# Reading side-chain swaps in a nanobody against an OsmC family protein

The target, a bacterial OsmC family protein: MHQIVVKYEGDLRTRARHLQSGNEIVTDAPIDNHGKGEAFSPTDLASAALASCILTIMGIVGERGGMELKGTRAEVTKDMSPNPRRISSIHVKIYFKIKSR

The starting nanobody: QVQLVESGGGLVQAGGSLRLSCAASGRTSNVLPTGWFRQAPGKEREFVAAIVLSNDDTYYADSVKGRFTISRDNAKNTVYLQMNSLKPEDTAVYYCAALDLRVSAAGNVRASMYWGQGTQVTVSS

Computed backbone of the complex, before any changes:
Amino acid sequence: MHQIVVKYEGDLRTRARHLQSGNEIVTDAPIDNHGKGEAFSPTDLASAALASCILTIMGIVGERGGMELKGTRAEVTKDMSPNPRRISSIHVKIYFKIKSR
Amino acid sequence: QVQLVESGGGLVQAGGSLRLSCAASGRTSNVLPTGWFRQAPGKEREFVAAIVLSNDDTYYADSVKGRFTISRDNAKNTVYLQMNSLKPEDTAVYYCAALDLRVSAAGNVRASMYWGQGTQVTVSS
């Protein structure tokens, strides 16, 4: 059973728990949206999740084909639009590392 | 879809050279690393070399470092493998492979590994 519980803890912060593993993620609103910028903002987390999905799926497909991608990293930048405040685009720049097994 | 066509294989004596070509066609705009694998009879397919098309970073298996050079021609959508100082153990079918990444507007992520049909390289002693 894979379930996630997200609680609003006040002060524009949330805590998400992945119930099966017990792992948690904390969010904090960004400084430019009344937060303190002390953790991922919700939109930073969404942007990072896309990059993580890309790397994971590339890892699955690449390793099935014999291309070892351990050490590959991504730099992620989001663009925000107003009215309403939203992510307009997510830029993912991938820095490959490729090794044979 | 991406289509890959290898060429340049053949029979060569040990110590000789060959250059393999991999021509890519179709929807190639999202192809990131492109490279070469080889498979000798009775063995698993193994990585040989790769080039990252966005910045020309290159990677090599330890068994070919210093002897093989991967490169590309931007204008022709073609990747090359220059094979020097060939050894009998380099005998194999050489496959071009490309990793293609698609991200939809809905946020769905798909990756595909495309393969050519292979070109035979035979190195005689």

The site combines a largely hydrophobic helical face (target L50, C53, I54, I57, M58, V61), a loop carrying target M67, and the stretch from target I94 to S100. The binder's CDR3 lies against the helix, CDR1 and CDR2 meet target F96 to I98, and framework residues cover the edges. Numbering is sequential along each chain, not an antibody scheme.

All structures and binding outcomes here are computed; none comes from an assay. Each candidate modifies the running best, initially the starting nanobody, and swaps always name binder residues.

## L32K + Y59R + L99V + R110K

Problem: Is this set predicted to mature affinity?

Solution: No, it erodes predicted affinity sharply and is dropped. Binder L32 rested on target F96, L99 on target M58, and Y59 hydrogen-bonded to the target's F96 backbone, while R110 only grazed the helix. The candidate has no reliable pose; charges beside hydrophobic surface are a plausible cause.

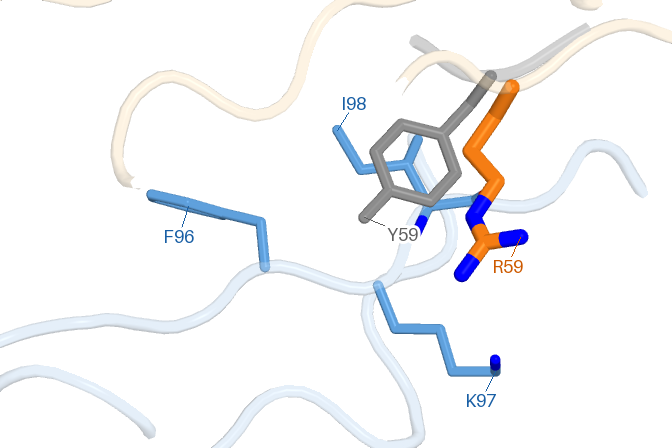
Y59R overlaid on the earlier pose, with the old side chain gray, the new one orange and target F96, K97 and I98 blue. Throughout, dashed lines are the polar contacts of just the one model drawn; some don't hold up in repeat predictions, and the text doesn't count them.

## P33A + T34I + S54D + S112Y

Problem: What is the computed verdict on these swaps?

Solution: Strongly detrimental, with no dependable pose. Binder T34, S54 and S112 had little or no contact, but P33 touched target M67, F96 and I98. Alanine may be too small to fill that space.

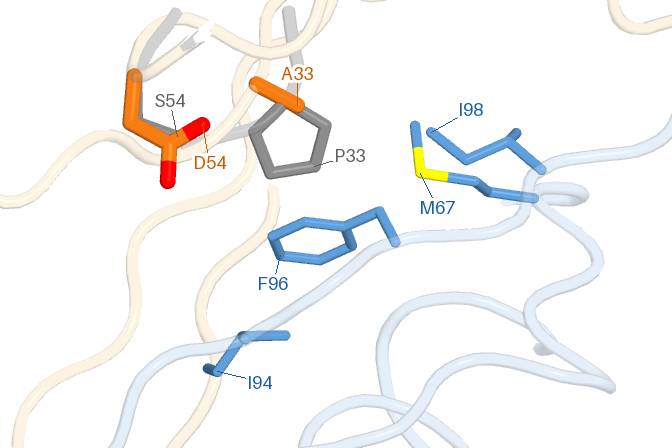
P33A and S54D overlaid on the earlier pose, near target M67, I94, F96 and I98.

## A50V + L99W

Problem: Is the binder expected to attach better after this pair?

Solution: No, less well, and its placement becomes uncertain. Binder A50 sat against target I98 and L99 against target M58. Both replacements are hydrophobic but larger, so crowding is possible.

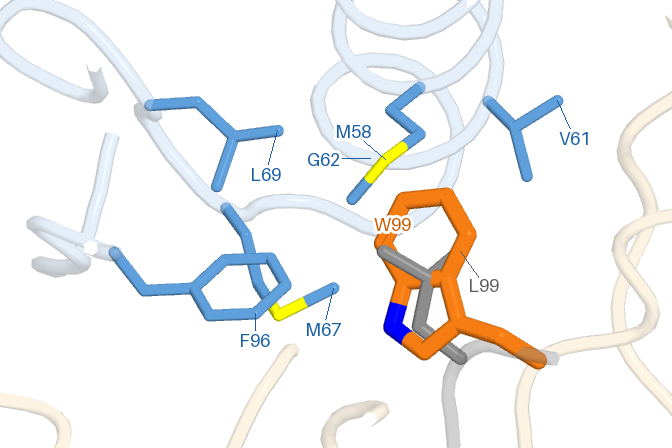
L99W near target M58, V61, M67 and F96.

## Y59V + G107T

Problem: Would this pair count as affinity-maturing in the model?

Solution: No, modelled affinity falls and no firm pose emerges. Valine lacks the ring that binder Y59 laid against target K97 and I98, and its hydroxyl too. Threonine may also restrict CDR3 where G107 brushed target L50.

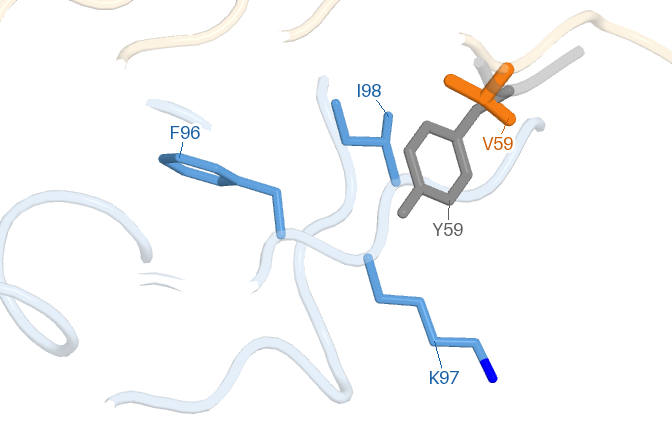
Y59V beside target F96, K97 and I98.

## P33V + Y59F + L99F + A111D

Problem: What verdict does the prediction give here?

Solution: Detrimental, without a trustworthy pose. Binder position 59 keeps a ring but loses its hydroxyl, and aspartate brings charge where A111 met target I57 and V61. Either could hurt, though the hydrophobic swaps at 33 and 99 cannot be judged separately.

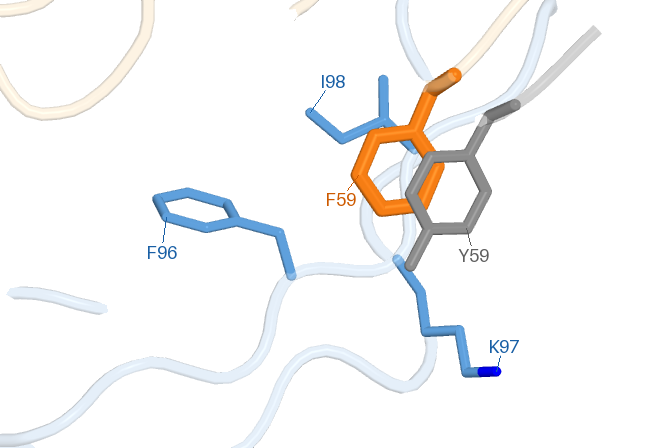
Y59F beside target F96, K97 and I98.

## V52I + V109Y

Problem: Do these swaps improve predicted attachment?

Solution: No, the candidate is predicted to attach less well and has no settled pose. Binder V52 touched target F96, while V109 nestled against target C53, I54 and I57. A tyrosine ring may be too bulky there.

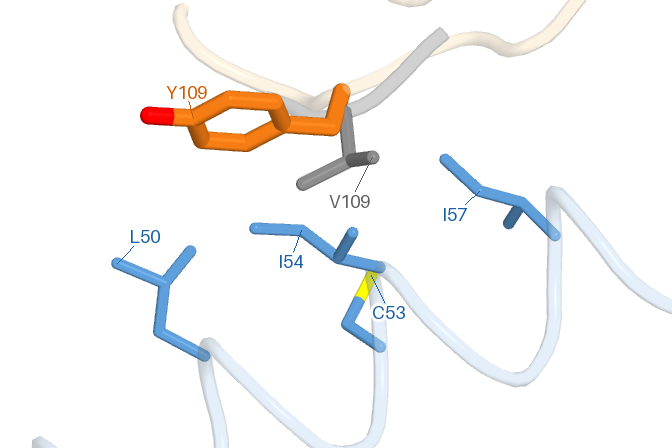
V109Y near target L50, C53, I54 and I57.

## L32F + P33R + Y59I + A111I

Problem: Does computed affinity mature with this set?

Solution: No, it erodes severely, and the pose is unresolved. Arginine puts charge into binder P33's hydrophobic niche, Y59 loses its hydrogen-bonding group, and positions 32 and 111 grow against target F96 and the helix. Any could contribute.

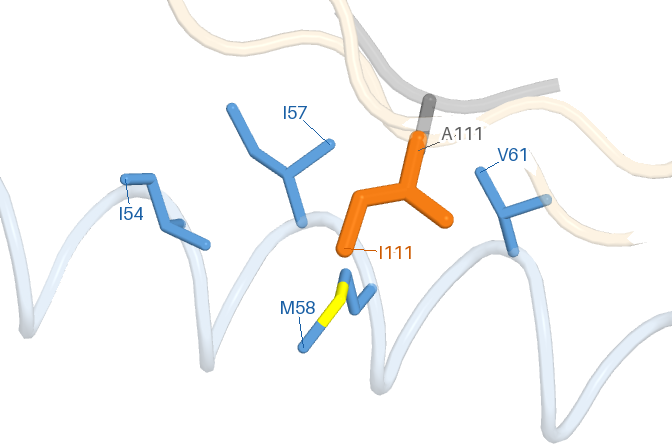
A111I overlaid on the earlier pose, near target I54, I57, M58 and V61.

## L32R + Y59L + L101E + S112K

Problem: What is the modelled verdict on this combination?

Solution: Heavily detrimental, with no credible pose. Binder L101 covered target I54 and M58, a poor setting for glutamate, which favors water. Charges also arrive beside target F96 and V61, and binder Y59's hydroxyl disappears.

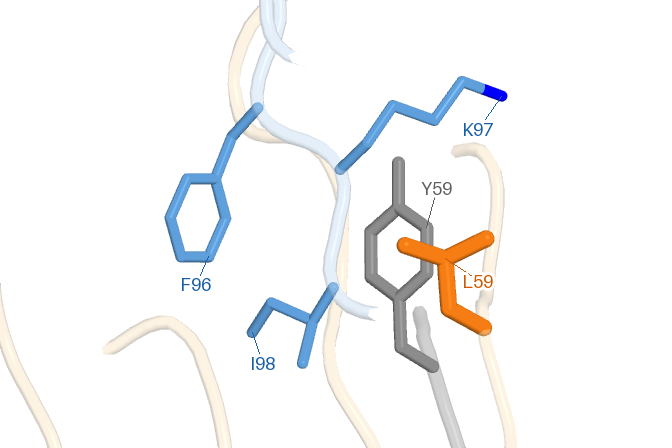
Y59L beside target F96, K97 and I98.

## P33V + V109I

Problem: Should this candidate attach better, by prediction?

Solution: Yes, and it becomes the running best. Binder V33 keeps proline's contacts with target M67, F96 and I98. Binder I109 retains target C53, I54 and I57 and also reaches L50, although binder L99 loosens from target M58. Modest hydrophobic adjustments seem to suit these spots, but neither swap is tested alone.

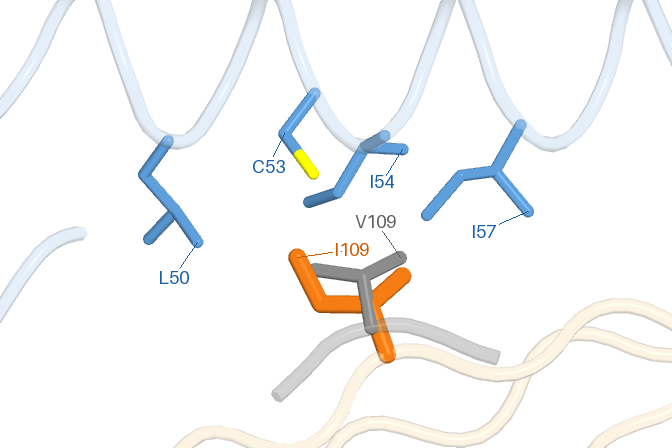
V109I against target L50, C53, I54 and I57.

## V33Y + L99K + S112N + M113R

Problem: Is an affinity gain predicted for these swaps?

Solution: No, a large loss, with no reliable pose. Binder M113 lay on target G62 and M67, and L99 skirted target V61, M67, L69 and F96. Positive charges probably suit this greasy patch poorly, and tyrosine may overfill binder position 33.

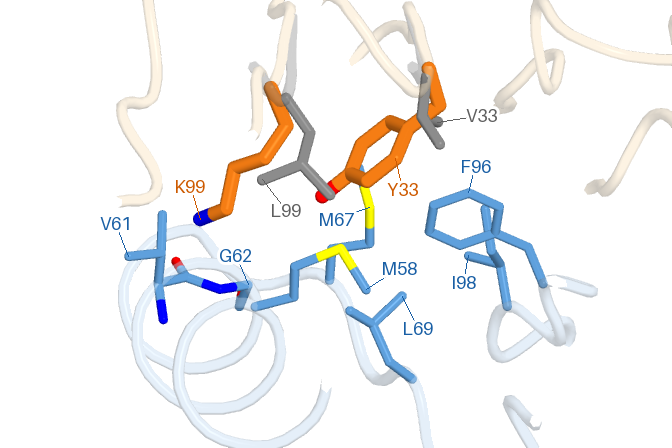
V33Y and L99K overlaid on the earlier pose, near target M58, M67, F96 and I98.

## L32M + D100E + A106G + N108R

Problem: How does the computed verdict fall on this set?

Solution: Beneficial, so it becomes the running best. Binder M32 rests on target F96 as leucine did, and the three CDR3 positions make no lasting target contact before or after. The contacts do not explain the gain.

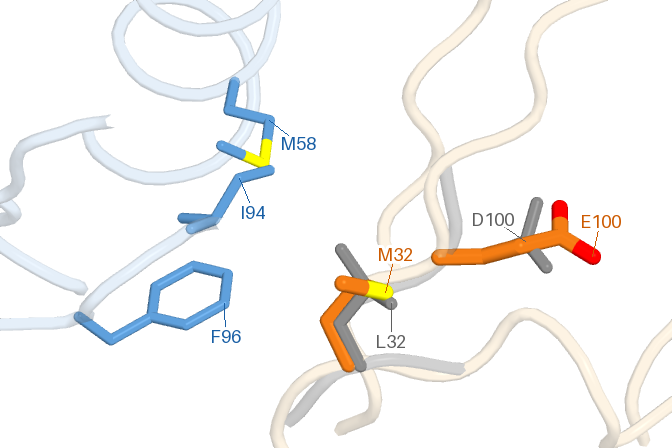
L32M and D100E near target M58, I94 and F96.

## M32L + E100D + G106A + I109V

Problem: Is attachment expected to improve with these reversions?

Solution: No, it stays about as before, and the running best is retained. Binder L32 still meets target F96, while V109 gives up target L50. Elsewhere, binder F47 gains target K99 and V33 loses target M67. Only V33 and R108 distinguish this candidate from the start, suggesting that together they can sustain the gains.

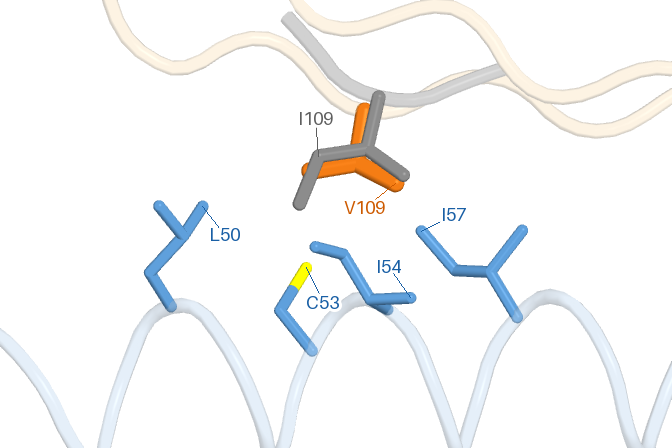
I109V near target L50, C53, I54 and I57.

## L99V + L101I

Problem: Would the model call this pair affinity-maturing?

Solution: No, predicted affinity drops steeply, leaving no firm pose. Binder L101 lay on target I54 and M58, with L99 loosely alongside. Both replacements stay hydrophobic but branch nearer the backbone, so shape probably matters as well as greasiness.

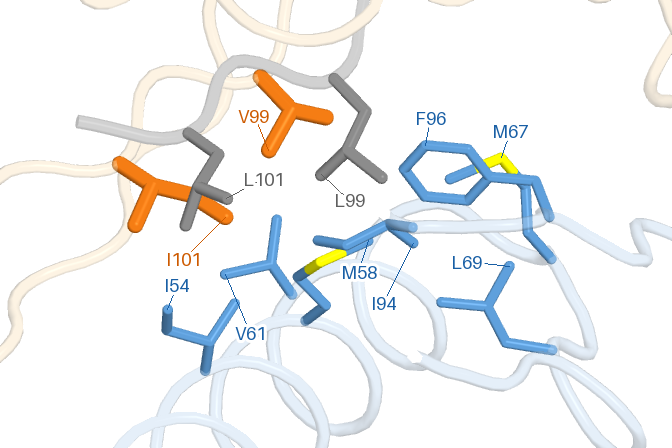
L101I and L99V near target I54, M58, V61 and F96.

## Y59W + A111L

Problem: What is the predicted verdict on this pair?

Solution: Strongly detrimental. Binder W59 lies along target F96, K97 and I98 but loses the backbone hydrogen bond. Binder L111 keeps target I57 and M58 but loses V61. Binder F47 and M113 gain contacts while V33 and L101 shed some, suggesting that the added bulk shifts the fit.

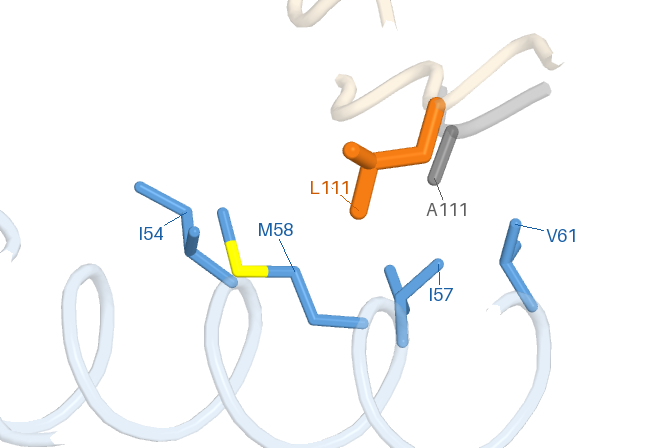
A111L near target I54, I57, M58 and V61.

## L99Q + L101M

Problem: Does the modelled binder attach better after these swaps?

Solution: No, much less well. Yet binder Q99 gains a hydrogen bond to the target's M58 backbone, and M101 keeps target I54 and M58. Binder M32 gains target I94, while A111 loses target M58. The new bond may not repay the cost of burying a polar amide.

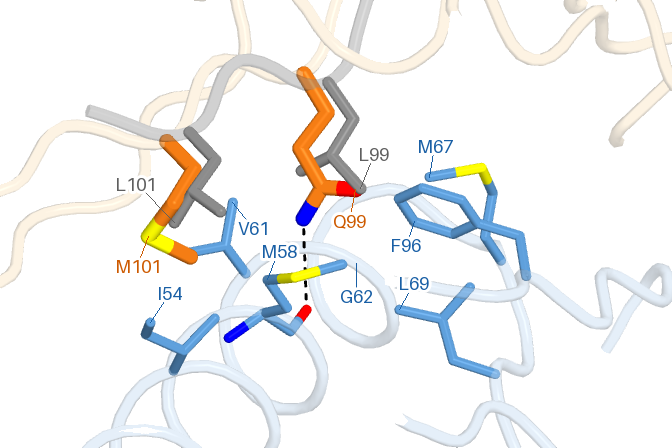
L99Q and L101M near target I54, M58, V61 and M67.

## T34I + L53W

Problem: Is this pair expected to mature affinity?

Solution: Yes, predicted affinity improves, making this the running best. Neither position holds a steady target contact, before or after. Binder F47 gains target M67 and K99, L99 regains target M58, and V33 loses target M67. The swaps may act indirectly, by adjusting how the binder's loops sit.

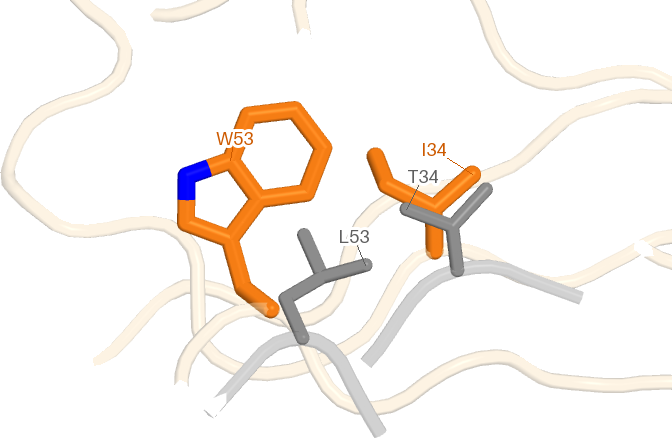
T34I and L53W, with no target residue near enough to draw.

## V52L + Y59W

Problem: What verdict is computed for these CDR2 swaps?

Solution: Severely detrimental, with no dependable pose. Both enlarge side chains near target F96, and tryptophan removes the hydroxyl of binder Y59. Crowding, the loss of its hydrogen bond, or both may be responsible.

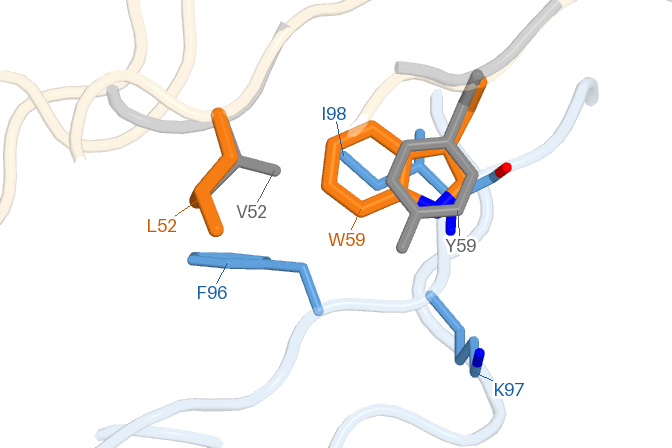
Y59W and V52L overlaid on the earlier pose, beside target F96, K97 and I98.

## M32L + V33L + I109V + S112K

Problem: Is better attachment predicted for this set?

Solution: No, it is predicted to attach less well and is dropped. Binder L33 trades target I98 for M67, V109 trades target L50 for I57, and positions 32 and 112 keep their contacts. Binder A50, Y59 and L99 each lose a partner, though Y59 gains packing against target F96. Since M32L and I109V belonged to a neutral set earlier, suspicion leans toward V33L or S112K.

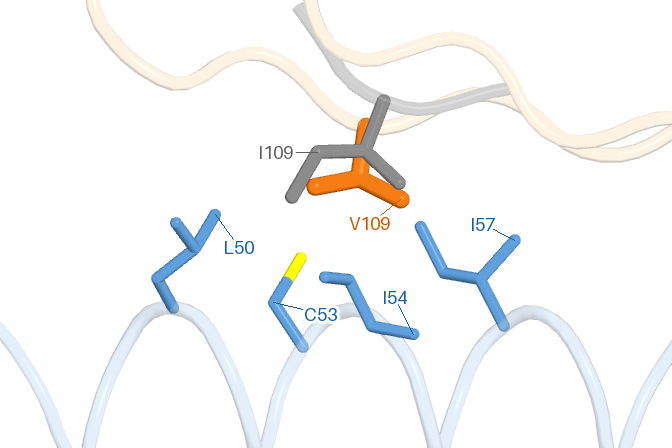
I109V near target L50, C53, I54 and I57.

## What this target wants

The overall best carries L32M + P33V + T34I + L53W + D100E + A106G + N108R + V109I. It has a confidently modelled interface and is predicted to bind far better than the start.

Its sequence: QVQLVESGGGLVQAGGSLRLSCAASGRTSNVMVIGWFRQAPGKEREFVAAIVWSNDDTYYADSVKGRFTISRDNAKNTVYLQMNSLKPEDTAVYYCAALELRVSAGGRIRASMYWGQGTQVTVSS

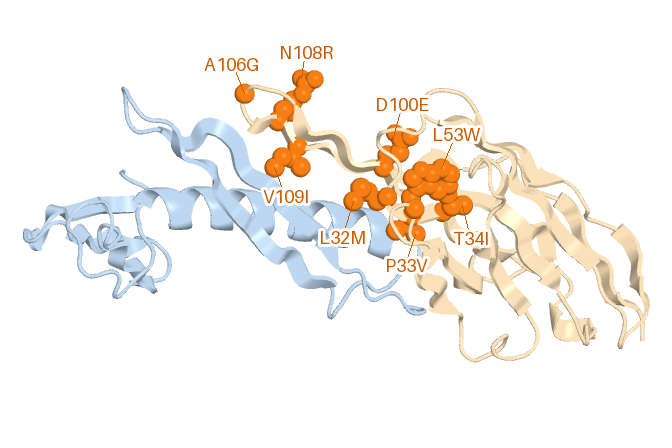
The final complex, with the target pale blue, the binder pale orange and side chains that differ from the start as orange spheres.

The predictions favor a closely fitted hydrophobic surface. Against the target's helix, that means binder leucines at 99 and 101, V103, a small A111, and isoleucine or valine at 109. Around target F96 and I98, they favor methionine or leucine at binder 32, valine at 33, and compact A50 and V52. Binder F37, F47, M113 and W115 cover the target's G65 to M67 loop, with F47 extending to target S100.

Binder Y59 supplies both a ring and a backbone hydrogen bond. Every candidate replacing Y59 or L99 fares worse, though always with other swaps present. The predictions disfavor charge within the hydrophobic contacts, extra bulk at tight positions, and trading leucine for a buried polar group. They leave more room for change just outside the contacts, as at binder 34, 53 and 108.